# Side-chain swaps in a minibinder against a DUF892 family protein

The target is a DUF892 family protein from Chloroflexota, and the sequence shown may be a single domain of it. The binding site is a mostly helical surface that mixes hydrophobic, polar and charged side chains.

Target sequence: MTHENSVALLTQFVKAHLERLVLLREFRKTVDDPYFKSALSFTIEDTQEAIARASSRLRQLGEIATSKISDETSEKLLRQGSTRRTPADKIRFVHKGLVMQMAWYDTYVKALRDDPDTQATLVALAEQARLRLERWENMMDELKVSPDKSV

Starting minibinder, 94 residues: PFYFFFFFALLFLIDEEDLELLSAEEVDELFDLMFLVQKAIQYRDNEDEVVKKMSSMSPTTKRILLKVVRKLFSGGISPREERILEILDEVQNQ

In silico complex, binder last:
């Protein structure tokens, strides 16, 4: 049985979400606002659940999911996070990634027609991601943070 | 091959020295344009928006963008990806 596309997509998913965790954890450590800190904690847990779900499907396909990213990758991500200095800039930076992620699902769920079980996994992850984006945007509204500084 | 709607994967295509030449706002511009490029490839649309967005960028940002796109496409490219690269090269040389 060859599920090369399924393995490739799930592997990219896990790696990208481990990368997201690096930024989320750093922002949680450095941000003082309790509402933002609480939203980060929730989003970290939600992201860990998404990683676990994708990793579980990878194991069912006979693959081993990575559990960490390199120190070099972590350092590059943290430097980019630090250039978004204000809480509002950090919120916008995370928001951009969450928005871009939705396009990934829209593009690649269809590519898995030959692996319905992985396709079902991605559909569930997409719904989780939609809810994650909605919650993040609700926080942005509450904190009066627009998604675009040019407004 | 399954790239570019993920997060900050773009960061790994930008050389560290080039990344130091860009403000946070310019890096965000690169993210926005790469998103438009992916849409132009996937939906065969948005070419005018890609041209318009790139034309507004600084010469430094445009040069770095083109380096990133060439790295992304270096593993072999479809005719659509090749067309997009031609458009970006034309904008760079204007």
């Amino acid at each position: 049985m060859t599920h090369e596309n399924s393995v490739a997509l799930l592997t990219q998913f896990v790696k990208a979400h481990l990368e997201r965790l690096v930024l989320l954890r750093e922002f949680r450590k450095t941000v003082d606002d309790p509402y933002f800190k609480s939203a980060l904690s929730f989003t970290i847990e939600d992201t860990q659940e998404a990683i676990a779900r994708a990793s579980s499907r990878l194991r069912q396909l006979g693959e081993i999911a990575t559990s960490k990213i390199s120190d070099e990758t972590s350092e590059k991500l943290l430097r980019q996070g630090s250039t978004r200095r204000t809480p509002a800039d950090k919120i916008r930076f995370v928001h951009k990634g969450l928005v871009m992620q939705m396009a990934w699902y829209d593009t690649y769920v269809k590519a898995l027609r030959d692996d319905p079980d992985t396709q079902a996994t991605l559909v569930a992850l997409a719904e989780q991601a939609r809810l994650r984006l909605e919650r993040w945007e609700n926080m942005m509204d509450e904190l009066k943070v627009s998604p675009d500084k040019s407004v | 091959p399954f790239y570019f709607f993920f997060f900050f994967a773009l960061l790994f295509l930008i050389d560290e020295e080039d990344l130091e030449l860009l403000s946070a706002e310019e890096v965000d511009e690169l993210f926005d344009l790469m998103f438009l490029v992916q849409k132009a490839i996937q939906y065969r649309d948005n070419e005018d928006e890609v041209v318009k967005k790139m034309s507004s960028m600084s010469p430094t940002t445009k040069r770095i963008l083109l380096k990133v796109v060439r790295k992304l496409f270096s593993g072999g490219i479809s005719p659509r990806e090749e067309r997009i690269l031609e458009i970006l090269d034309e904008v760079q040389n204007q």

All structures and binding effects described here are computed predictions rather than measurements.

Initially, binder F6 lies against target F13, W104 and their neighbours, and binder F8 and F12 share target L77. Binder E16, D28 and D32 form salt bridges with target R79, R84 and K96, respectively. Each step swaps binder residues in the reference, meaning the best design so far.

## Step 1: F7P/L19R

F7P/L19R sharply decreases predicted affinity, and the reference stays. Binder F7, in the first helix, rests on target G97, while L19, in the second, lies against target K76. The variant has no reliable bound structure. Proline may distort the helix, or arginine may repel the lysine.

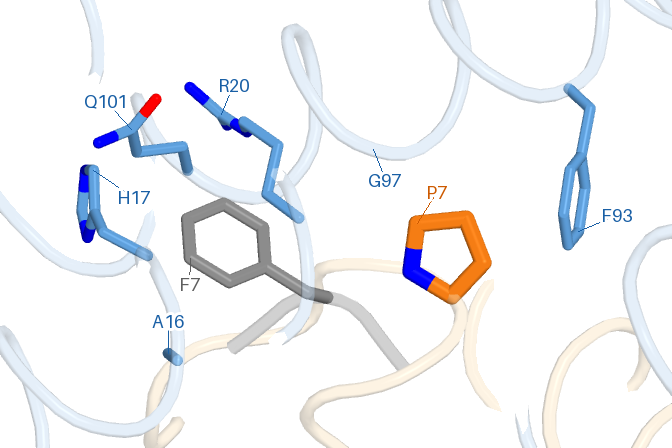
F7P near target F93, G97 and Q101, with the old side chain gray, the new one orange and target residues blue. Dashes in these pictures mark polar contacts in a single prediction; the discussion ignores those that don't recur across predictions.

## Step 2: A9E/L19R

A9E/L19R is expected to be a much weaker binder and is dropped. Binder A9, in the first helix, has no persistent target contact, and the variant again cannot be placed with confidence. The recurrence of L19R suggests, without proving, that positive charge beside target K76 is unfavorable.

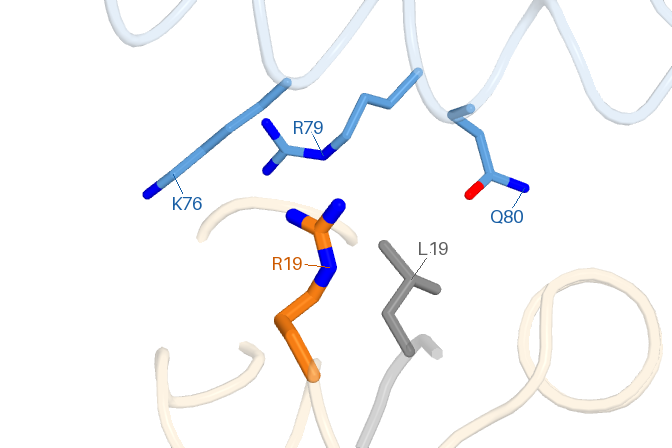
L19R with target K76, R79 and Q80.

## Step 3: E16D/A24P

E16D/A24P scores about level with the reference in predicted binding and is not adopted. In the second helix, the shorter D16 trades a salt bridge with target R79 for one with K76, but approaches the like-charged target E72. Binder P24, in the third helix, touches target T83 as alanine does. These gains and losses may cancel.

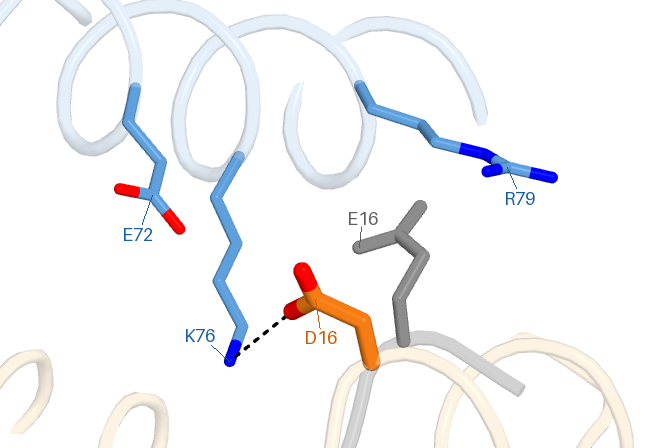
E16D with target E72, K76 and R79.

## Step 4: F2N/L10E

F2N/L10E brings a large predicted loss and is discarded. Binder F2, in the N-terminal loop, lies against target A8, L9 and Y108, whereas L10, in the first helix, has no lasting target contact. The variant's placement is uncertain, so neither swap can be singled out.

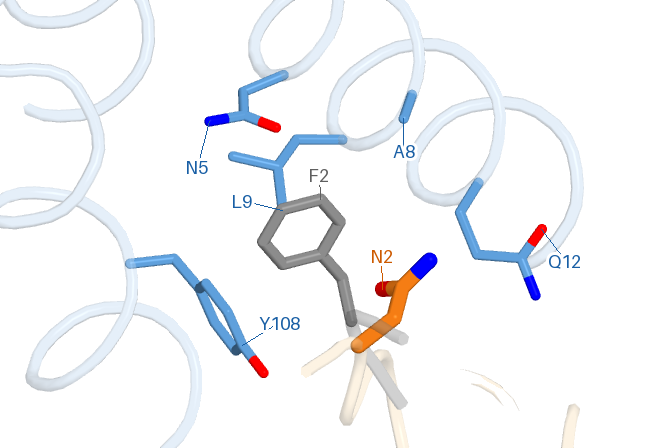
F2N with target A8, L9 and Y108.

## Step 5: F4S/L10E

Predicted binding is far weaker with F4S/L10E, and the reference stands. Neither loop residue F4 nor L10 consistently touches the target, so contacts do not explain why no dependable complex emerges. L10E, shared with step 4, might disturb the binder's own fold.

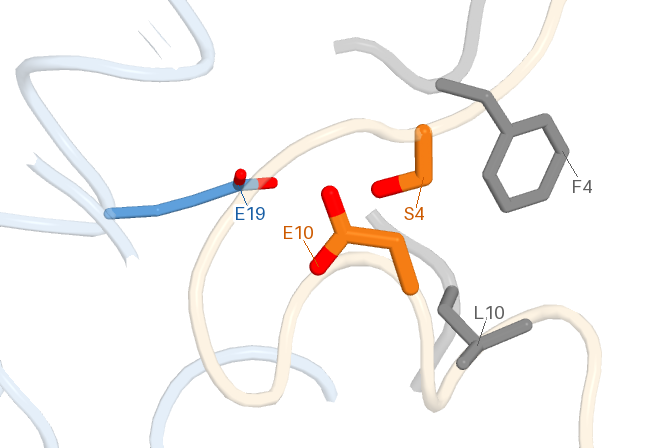
F4S/L10E laid onto the reference pose, with target E19.

## Step 6: F2N/F6L

F2N/F6L leaves predicted affinity essentially unchanged and is not retained. Binder N2 only grazes target Y108. In the same loop, F6 reaches target Q12, F13, A16, H17, Q101 and W104, whereas leucine keeps only A16. Neither ring appears essential in this background, which shifts suspicion for step 4 toward L10E.

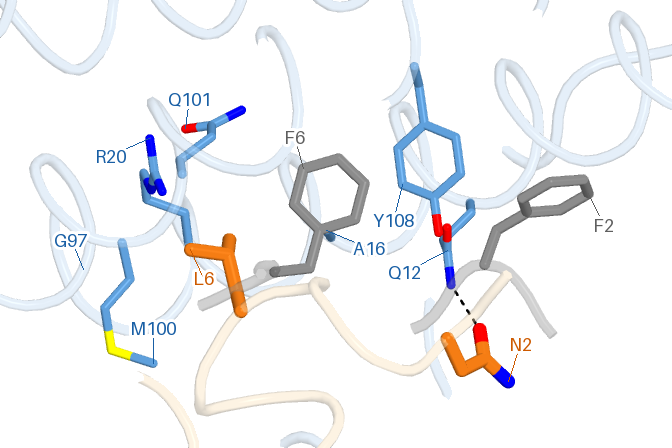
F2N/F6L with target Q12, A16, Q101 and Y108.

## Step 7: A9E/F31L

A9E/F31L greatly increases predicted affinity and becomes the reference. Unlike alanine, binder E9 reaches target Q12, whose amide is a natural hydrogen-bond partner for a carboxylate. Binder Y3 and the F4 backbone also gain hydrogen bonds to that glutamine. In the third helix, F31 brushes target F93 and M100, and L31 only M100.

A better-anchored N-terminal loop plausibly explains the gain, although neither swap is isolated. The result also points to L19R as the liability in step 2.

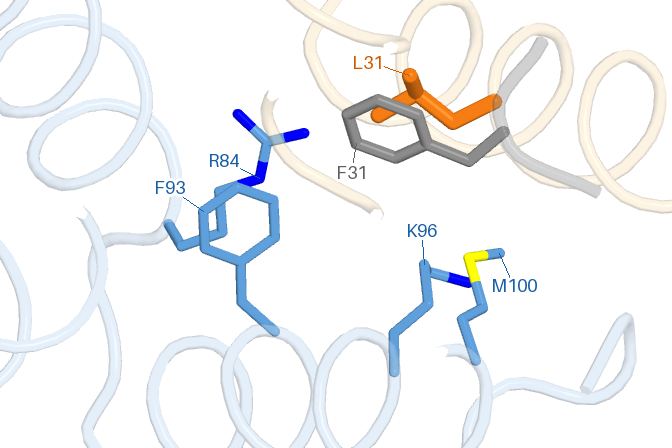
F31L with target F93, K96 and M100.

## Step 8: F4M/D28E

F4M/D28E scores far below the new reference in predicted binding and is set aside. Binder M4 preserves the backbone hydrogen bonds to target Q12 and Y108, while exchanging contact with T107 for W104. In the third helix, E28 keeps the salt bridge to target R84 and adds one to K96. Binder K53 loses a hydrogen bond to target S150, but the contacts hardly account for so large a drop.

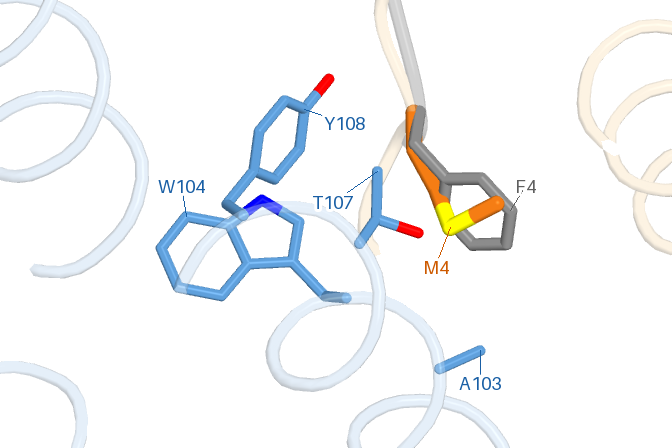
F4M with target A103, W104, T107 and Y108.

## Step 9: Y3P/F4G

Predicted affinity decreases with Y3P/F4G, so the reference is kept. Binder P3 lacks tyrosine's hydrogen bond to target Q12. Binder G4 loses the backbone bonds to target Q12 and Y108, and has no ring to cover A103, T107 and Y108. Together the swaps probably loosen the loop.

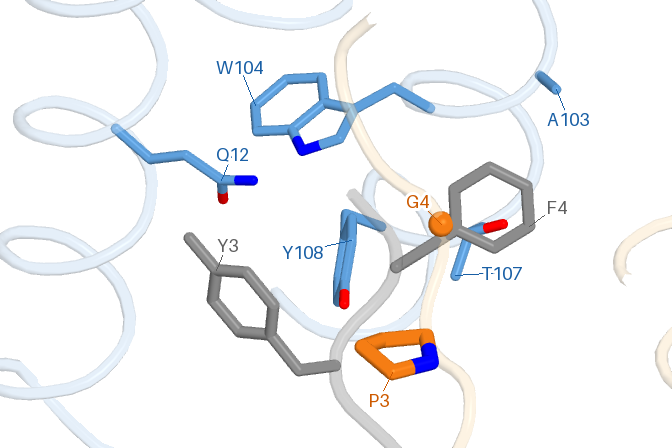
Y3P/F4G with target Q12, A103, T107 and Y108.

## Step 10: F12L/E17D

F12L/E17D is expected to be a stronger binder and takes over as the reference. At the end of the first helix, L12 keeps phenylalanine's contacts with target E19, T73, K76 and L77, and adds a backbone hydrogen bond to K76. Binder E9 also gains contact with target A16. Position 17, in the second helix, has no stable target contact with either acid. The smaller leucine may let the backbone settle closer, though D17 could contribute indirectly.

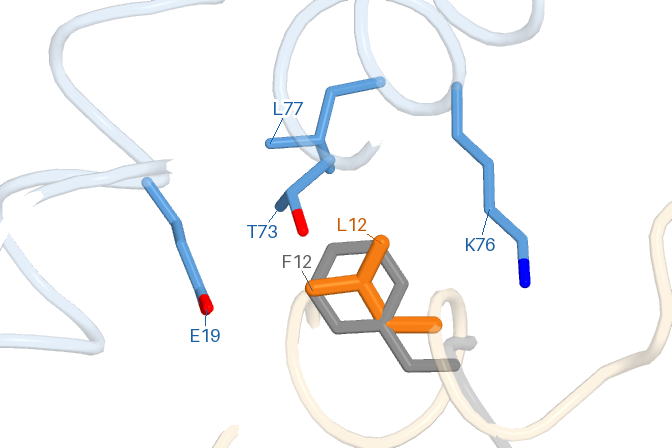
F12L with target E19, T73, K76 and L77.

## Step 11: E16D/L19F

E16D/L19F gives a predicted loss and is not carried forward. Binder D16 forms salt bridges with target K76 and R79, where glutamate bridges only R79. Binder L19 touches target K76 and Q80, but F19 shifts to R79, Q80 and T83. Meanwhile, binder F8 loses target F93, and E9 loses target A16. Since E16D appeared tolerated in step 3, the bulkier ring is the likelier cause.

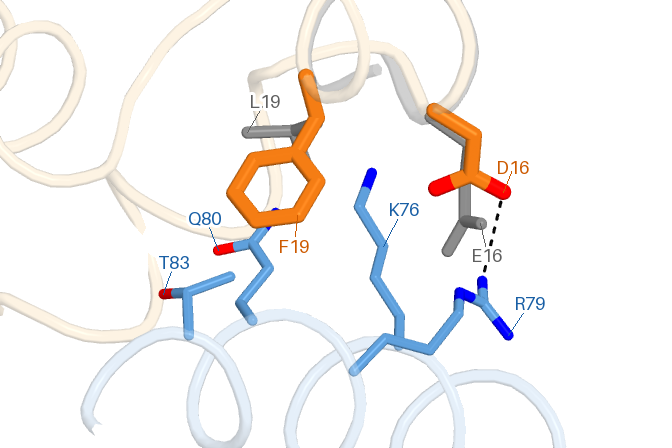
E16D/L19F with target K76, R79, Q80 and T83.

## Step 12: L10I/I14D

With L10I/I14D, predicted binding is weaker, and the reference holds. Binder I10 just reaches target M100, and loop residue D14 retains isoleucine's backbone hydrogen bond to target K76. Further away, binder F2 loses its backbone bond to target Y108 and Y3 leaves target Q12, suggesting an indirect effect on the N-terminal loop.

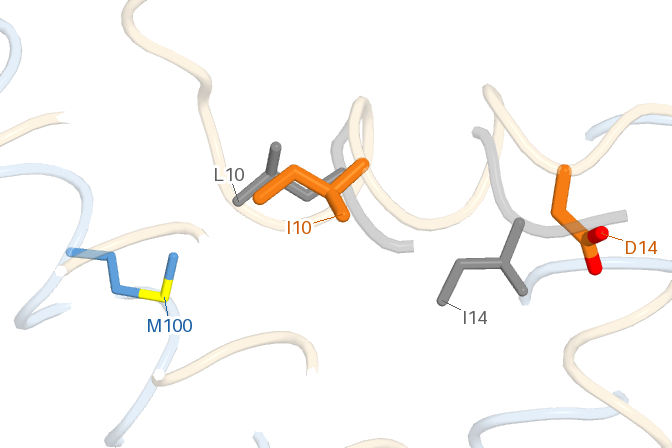
L10I/I14D with target M100.

## Step 13: F4I/F7S

A large predicted loss follows F4I/F7S, which is dropped. Binder I4 touches target Q12 but gives up phenylalanine's backbone hydrogen bonds and its contacts with target A103, W104 and Y108. Binder F7 covers target F93, K96, G97 and M100, while serine only skims G97 and M100. Glycine leaves room on a helix surface that a ring can fill and serine probably cannot.

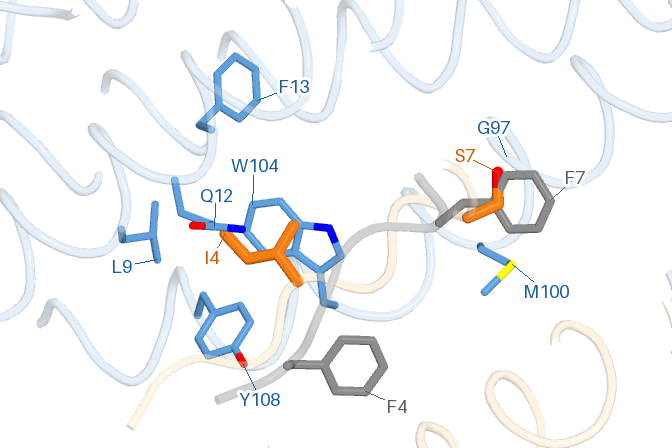
F4I/F7S with target Q12, G97, M100, W104 and Y108.

## Step 14: Y3L/D28H

Y3L/D28H is expected to bind much more weakly and does not replace the reference. Binder Y3 rests on target Q12, and D28 pairs with target R84 beside K96. No trustworthy complex is obtained for the variant. Histidine, being mostly neutral, would forfeit that salt bridge, though Y3L may also matter.

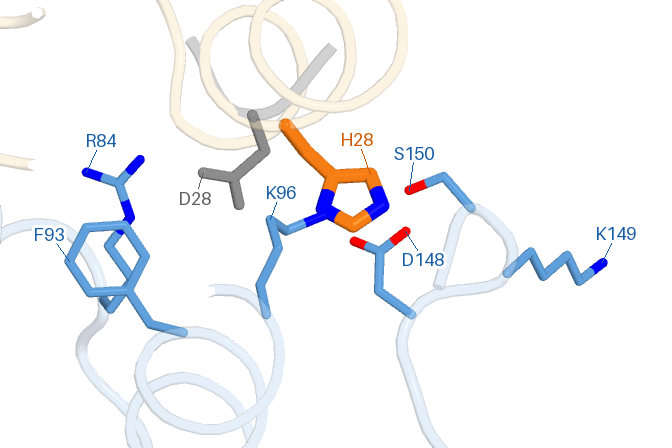
D28H laid onto the reference pose, with target R84, F93, K96 and D148.

## Step 15: F7R/D32E

Predicted affinity decreases steeply with F7R/D32E, leaving the reference in place. Binder R7 touches the same target residues as phenylalanine, and E32, in the third helix, keeps the salt bridge to target K96. However, binder F4 loses its hold on target Q12, A103 and W104. Arginine likely suits a largely nonpolar patch bordered by lysine poorly, even with contacts preserved.

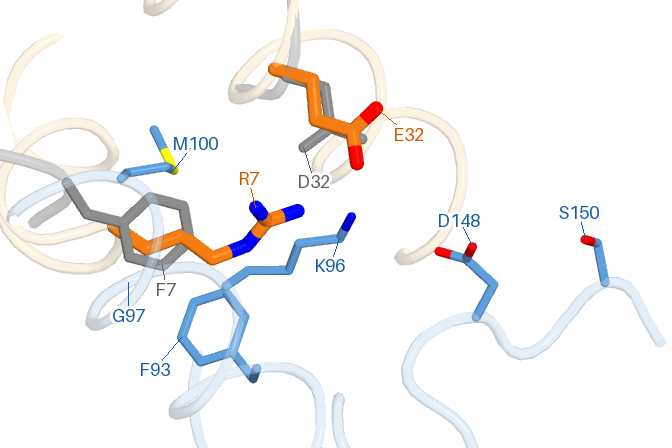
F7R/D32E with target F93, K96, G97 and M100.

## Step 16: L11S/V27D

L11S/V27D falls far below the reference in predicted binding and is discarded. In the first helix, S11 replaces leucine's packing against target Q80 with a hydrogen bond. In the third, V27 lightly touches target Q80 and R84, while D27 hydrogen-bonds to the former and forms a salt bridge with the latter. These bonds may not repay the cost of removing water from polar groups and losing hydrophobic bulk.

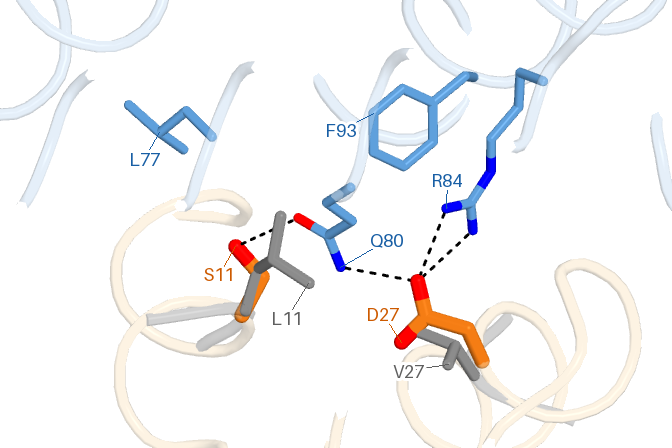
L11S/V27D with target L77, Q80, R84 and F93.

## Step 17: F4S/F6A

F4S/F6A weakens predicted binding and is not kept. Binder S4 hydrogen-bonds to target Q12 but leaves A103, W104 and Y108 uncovered. Binder A6 makes only faint contact with target A16, where phenylalanine also reaches F13 and W104, among others. Removing both rings probably leaves too little hydrophobic contact in this loop.

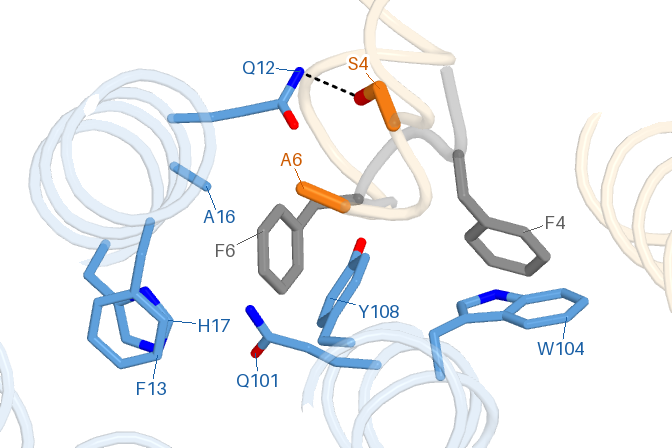
F4S/F6A with target Q12, F13, A16, W104 and Y108.

## Final design

The best design is the reference from step 10, carrying A9E/F12L/E17D/F31L. Its predicted binding is much stronger than that of the starting design, and its interface is modelled with confidence.

Final sequence: PFYFFFFFELLLLIDEDDLELLSAEEVDELLDLMFLVQKAIQYRDNEDEVVKKMSSMSPTTKRILLKVVRKLFSGGISPREERILEILDEVQNQ

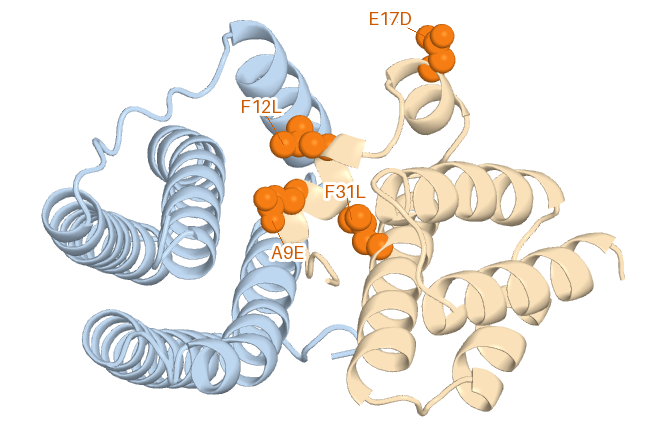
The whole final complex, with the target pale blue, the binder pale orange and side chains that differ from the start as orange spheres.

## What the target wants from a binder

The predictions favor a hydrophobic core with selected polar anchors, although paired swaps make individual preferences tentative. Aromatic rings suit binder position 4, against target A103, W104 and Y108, and position 7, over target G97 and M100. Binder F6 covers target F13 and W104, though leucine was tolerated there in the starting design. Binder F8, never varied, sits against target L23, L77 and F93. Leucine is favored at binder positions 11, 12 and 19, along the target stretch from T73 to Q80.

For polar anchoring, the predictions favor binder E9 and the F4 backbone bonding to target Q12, with Y3 alongside. Acids at binder positions 16, 28 and 32 complement target R79, R84 and K96, with aspartate the safer choice at 28.

The predictions argue against arginine at binder positions 7 and 19, proline or serine at 7, glutamate at 10, and stripping the rings from both 4 and 6. They also caution against trading hydrophobic residues at binder positions 11 and 27 for extra polar bonds.